# Side-chain edits to a minibinder against Cupriavidus hemerythrin

A helical proline flanked by phenylalanines marks the binding site on the target, a hemerythrin from Cupriavidus. Isoleucines extend this nonpolar patch, and glutamates border it. All structures and binding effects described here are computed, not measured.

Target sequence: MDHGVQTAPTRRRDNGRAMLPNTTTIPSFDSPIELLIACHDKIRRFASLCGRLAEHTARHGADDQARTAAAGIVRYFTVAAPLHHDDEEQDLFPALRALGDEALTSAMRALEHDHDALDALWDQARPWLEAVQQGSAGAAPQALAQFAAAYLRHVEREEHEIFPFAIRLPESTLQAIGQRMAQRRGG

Starting binder, 90 residues: MTIRQKALKLFRSVLKRLTKLVKKAKKQRKAAKKAGGAAGKAEAKKLQRKIRFLNFLRKMILKFITRAKFKSDAEVQGVYNTAKAAYPPQ

Here is the predicted structure of the unmutated complex.
Amino acid sequence: MDHGVQTAPTRRRDNGRAMLPNTTTIPSFDSPIELLIACHDKIRRFASLCGRLAEHTARHGADDQARTAAAGIVRYFTVAAPLHHDDEEQDLFPALRALGDEALTSAMRALEHDHDALDALWDQARPWLEAVQQGSAGAAPQALAQFAAAYLRHVEREEHEIFPFAIRLPESTLQAIGQRMAQRRGG
Amino acid sequence: MTIRQKALKLFRSVLKRLTKLVKKAKKQRKAAKKAGGAAGKAEAKKLQRKIRFLNFLRKMILKFITRAKFKSDAEVQGVYNTAKAAYPPQ
């Protein structure tokens, strides 16, 4: 039950367009590939923040800036990132698998295994981030840097090896993917 | 040729093809907007989404071209195989 998609609160209005950054360009569920790319940009931002937090706490300890950054990192990778992985594994990858390309199918299988490996690295890094949230900081674990670097490589691989195949998907398929992504977040 | 040289040659070719597709889609969108009505508006929105996605692919290819020298041979091979499969030769 707890492994199901949408274990995070989906009824918070901040999971839809209101939860996307308050910028001049906000993708909609009508453009599911753009939304996935926007999620990758946020992943890059939070992965970069992991490294900056480790440097900051080494110099300043778990001050208010560190505590705020740690809270944001924990919230993002426990709530938003699993939804993004579900969008890919439940919606995009099955549609792409139907194209029948062996190299694509193999790449998607490898990327699904990456999601498991990232979860394991997250489990190793998370306790330190939670300690920083509580105002306590020892040395950042090597797993934090490993997690950030692995995630950056992971999203780049998806953008180069998987997402180009979306050009072959019918518009109706893309719309269905977007609808399921919206439903996962409470519509 | 090295895998890196093969990939760069393919990606430059793909970039040209995507640029032509963007131009075609923009022309089609302009025609759909001129035709008007509910059908014209729906087609124009569909074409706008296609144009945005095509431009994303162009940006990604340009980024790869500028950064290929910093990638491992395995990474370059994977991206090459995908591009070849996703954008078959004309």

The proline is target P164. Binder helix 2 lays F53, F56, L57 and M60 across the patch, while its R49 and R52 form salt bridges with target E171 and E34, respectively. Binder helix 3 and the following loop cover target H160, E161, P164 and F165.

## 1. T82W

The first edit modeled is T82W, in binder helix 3, and it appears to impair binding severely. Threonine hydrogen-bonds to the backbone of target E161 and rests against E161 and F165. Tryptophan touches target P164 and F165 but loses that bond, and the salt bridge from binder R49 also disappears. The large ring probably shifts the binder, and the starting design is retained.

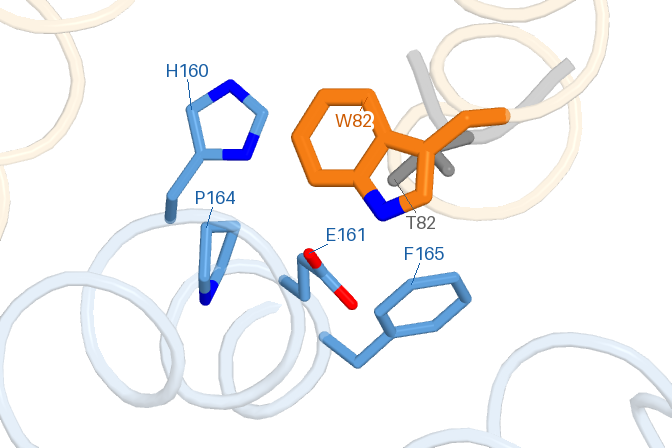
T82W near target H160, E161, P164 and F165, with the old binder laid onto the new pose, the old side chain gray, the new one orange and target residues blue. Only one of the repeated predictions is pictured each time, with dashes for its possible hydrogen bonds; the discussion ignores those that don't recur across predictions.

## 2. A86Y

The A86Y variant is predicted to associate far less readily than the starting design. In helix 3, alanine sits against target P164 and F165, whereas tyrosine yields no reliable bound arrangement. There is likely too little room for an aromatic ring, and alanine stays.

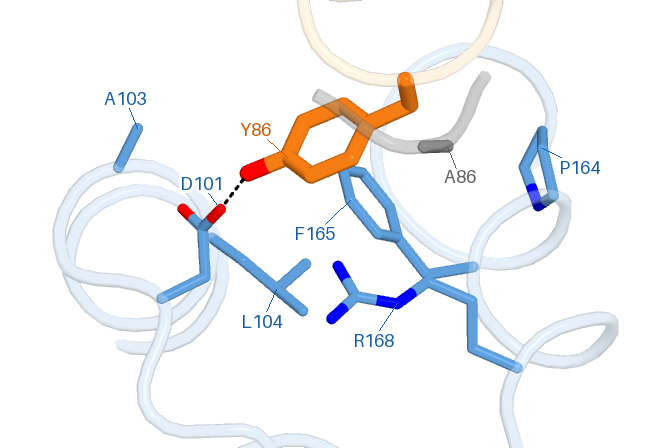
A86Y with target D101, A103, L104, P164, F165 and R168.

## 3. F56T

For the F56T variant, the modeled interface binds far better. Phenylalanine in helix 2 contacts target I37, E159 and F163, while threonine meets I33 and E34 instead. Binder M60 now reaches target I37, binder F53 reaches target L174, and binder R49 hydrogen-bonds to target Q175, although some packing is lost elsewhere. The smaller side chain may let the helix settle more favorably. F56T is carried forward.

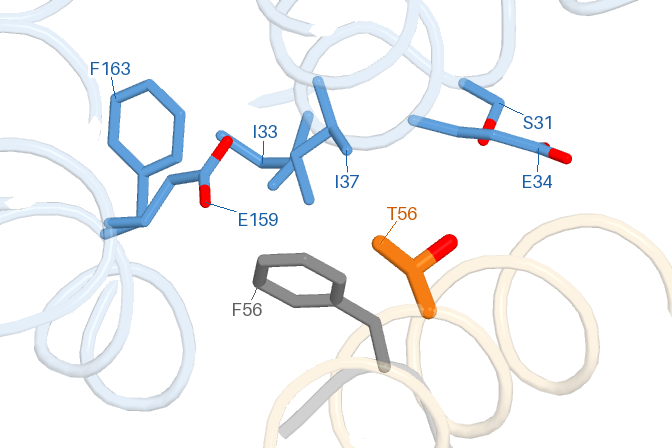
F56T with target S31, I33, E34, I37, E159 and F163.

## 4. T82S

With T82S, predicted binding stays about level with the best design so far. Threonine here touches target E161, P164 and F165, and serine keeps only E161. The threonine methyl group thus seems dispensable when the residue remains small and polar. The edit is not adopted.

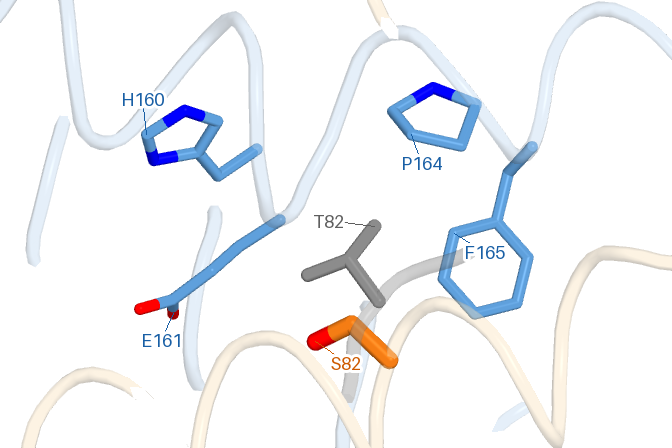
T82S with target H160, E161, P164 and F165.

## 5. A86I

The A86I variant is computed to bind the target much more weakly. Isoleucine touches target P164 and F165 as alanine does, but binder helix 2 loses contacts with target I33, L174 and Q175. Extra bulk under helix 3 plausibly pushes the binder out of position, so that the cost appears elsewhere. Alanine is retained.

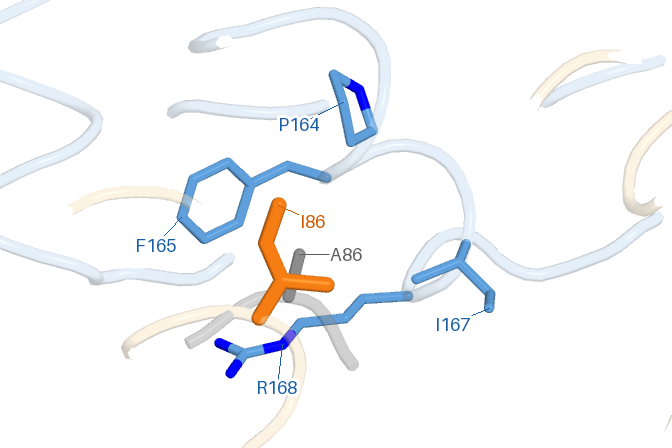
A86I with target P164, F165, I167 and R168.

## 6. L57H

Bearing L57H, the binder is expected to bind more strongly. Leucine in helix 2 contacts only target I167, whereas histidine spans P164, A166 and I167. Binder R52 also gains a hydrogen bond to target S31, while binder M60 gives up target E159 and P164. The flat imidazole ring may fit this surface better than a branched chain. L57H joins F56T in the best design so far.

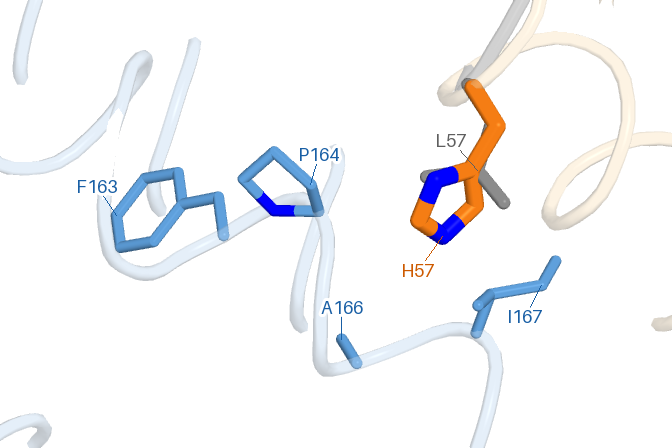
L57H with target F163, P164, A166 and I167.

## 7. L21A

The L21A edit, as modeled, appears to leave binding essentially unaffected. This position lies in helix 1, and neither side chain makes lasting contact with the target, which probably explains the result. Leucine stays.

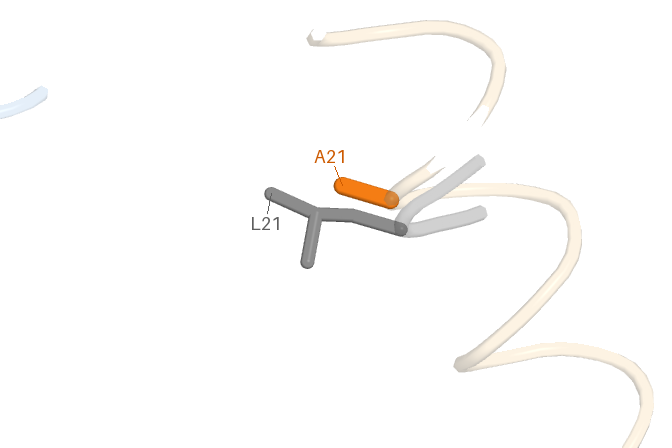
L21A, with no target residue close enough to be drawn.

## 8. F53L

The F53L variant is predicted to associate about as readily as the best design so far. In helix 2, phenylalanine lies against target A166, I167 and L174, and leucine against I33 and L174. Binder H57 gains a hydrogen bond to the backbone of target I167, while binder F64 loses target H160. Either hydrophobic side chain seems to serve this patch, and phenylalanine is kept.

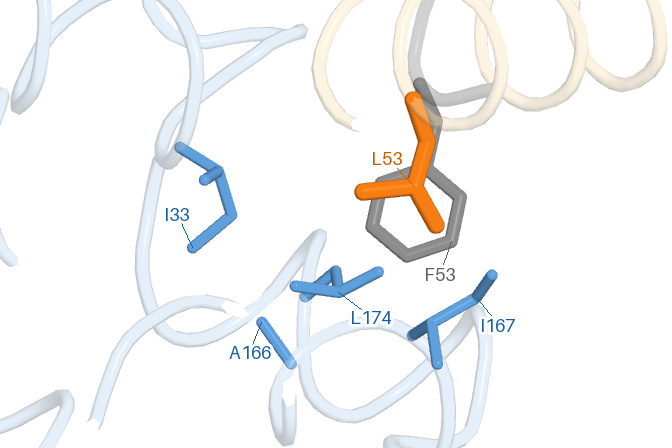
F53L with target I33, A166, I167 and L174.

## 9. K59R

For K59R, in helix 2, the computed interface binds much as before. Lysine only grazes target E34, whereas arginine forms a salt bridge with it. The new pair may add little because pairing charges costs them water, and binder R52 already engages this glutamate. The edit is set aside.

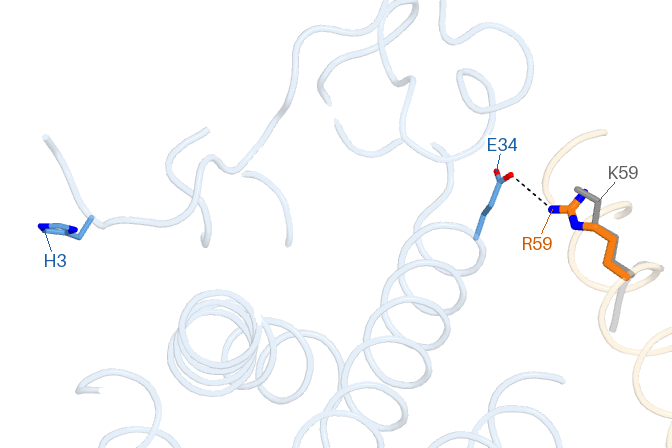
K59R with target H3 and E34.

## 10. T82I

With T82I, predicted binding goes down. Isoleucine keeps target E161 and F165 but loses P164, and binder R52 loses its polar links to target S31 and E34. Taken with the serine and tryptophan variants, this suggests that the position suits a small side chain with a hydroxyl group. Threonine remains.

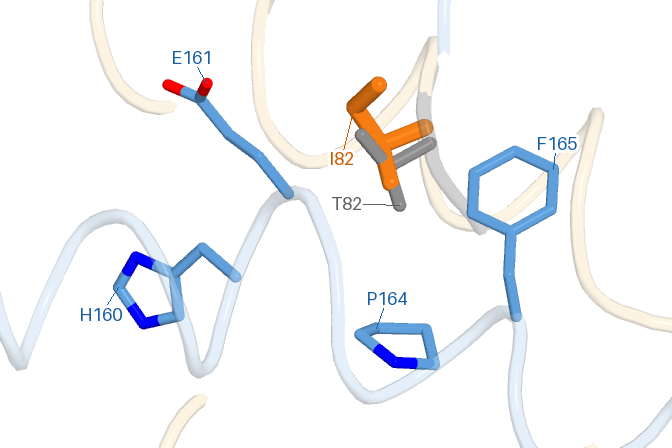
T82I with target H160, E161, P164 and F165.

## 11. A86E

The A86E variant is expected to bind far more weakly. The fit of alanine against target P164 and F165 gives way to a complex that cannot be placed with confidence. Glutamate brings charge to a nonpolar surface, but size is the likely problem it shares with tyrosine and isoleucine. The edit is dropped.

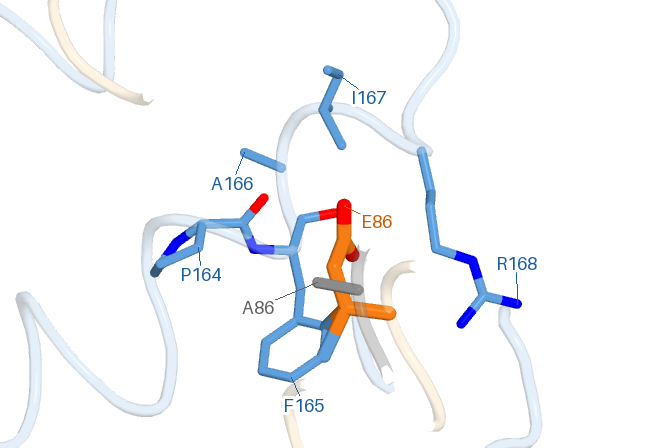
A86E with target P164, F165, A166, I167 and R168.

## 12. Y87V

Carrying Y87V, the binder is modeled to bind much less strongly. From the loop after helix 3, tyrosine reaches target P164 and I167, while valine holds no persistent contact. Helix 2 also loses packing against target I33 and Q175. Valine is probably too short to replace the ring, and tyrosine is kept.

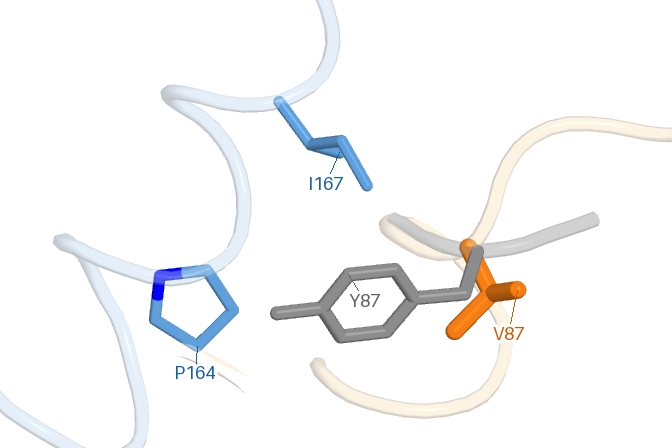
Y87V with target P164 and I167.

## 13. K63Q

Modeling K63Q, in helix 2, shows no clear effect on binding. Lysine sits near the similarly charged target R44, and glutamine removes that pairing without forming a stable contact. Binder R67 now approaches target R44, however, so one repulsion may simply replace another. The edit is not carried forward.

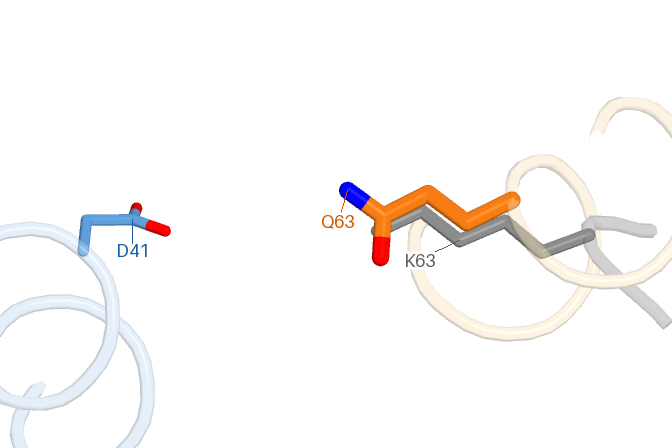
K63Q with target D41.

## 14. Y87I

The Y87I variant is computed to associate far less readily than the best design so far. Like valine, isoleucine fails to keep the contacts with target P164 and I167, and binder T82 also loses target P164. Hydrophobicity alone seems insufficient without the reach or flat face of the ring. Tyrosine stays.

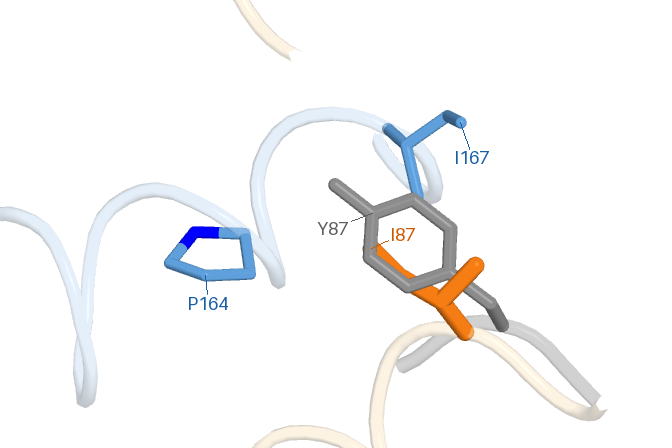
Y87I with target P164 and I167.

## 15. R67I

For R67I, in helix 2, the predicted interface binds better. Arginine has no lasting target contact, whereas isoleucine rests on target H160. Binder H57 and T82 gain hydrogen bonds to the backbone of target I167 and H160, respectively, and binder M60 regains target P164, although binder K71 loses its salt bridge with target E156. Nonpolar packing against the target histidine may help seat both helices. The edit is kept.

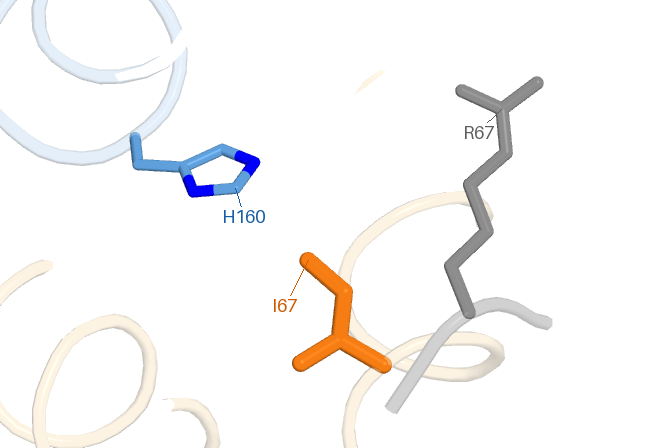
R67I with target H160.

## What the target favors

The best design overall combines F56T, L57H and R67I. It is predicted to bind far better than the starting design, and its interface is modeled with confidence.

Final sequence: MTIRQKALKLFRSVLKRLTKLVKKAKKQRKAAKKAGGAAGKAEAKKLQRKIRFLNTHRKMILKFITIAKFKSDAEVQGVYNTAKAAYPPQ

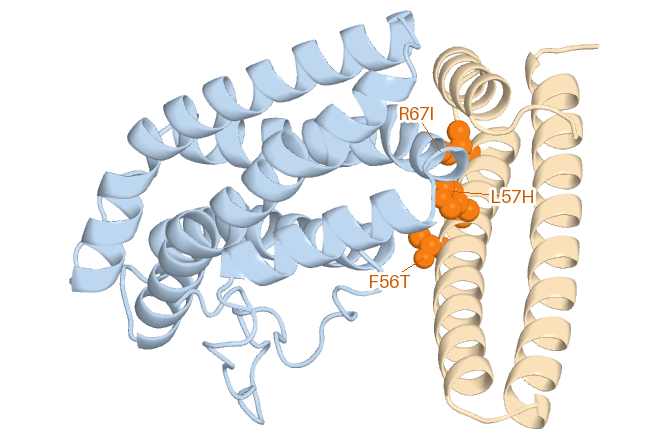
The whole final complex, with the target pale blue, the binder pale orange and the side chains changed by F56T, L57H and R67I as orange spheres.

The predictions favor close packing around target P164, supplied by binder H57, M60, F64, T82, A86 and Y87. In helix 2, they prefer threonine to phenylalanine at 56, probably for its size, since T56 holds no steady contact in the final complex. They also favor histidine at 57, which combines packing with a backbone hydrogen bond, and isoleucine at 67 against target H160. Position 53 accepts phenylalanine or leucine, and binder R49 and R52 complement target E171 and E34.

In helix 3 and the following loop, the predictions favor threonine or serine at 82, alanine at 86 and tyrosine at 87. They argue against larger nonpolar residues at 82, added bulk at 86 and branched aliphatic residues at 87. Adding a salt bridge at 59 or removing a like charge at 63 brings no clear predicted gain.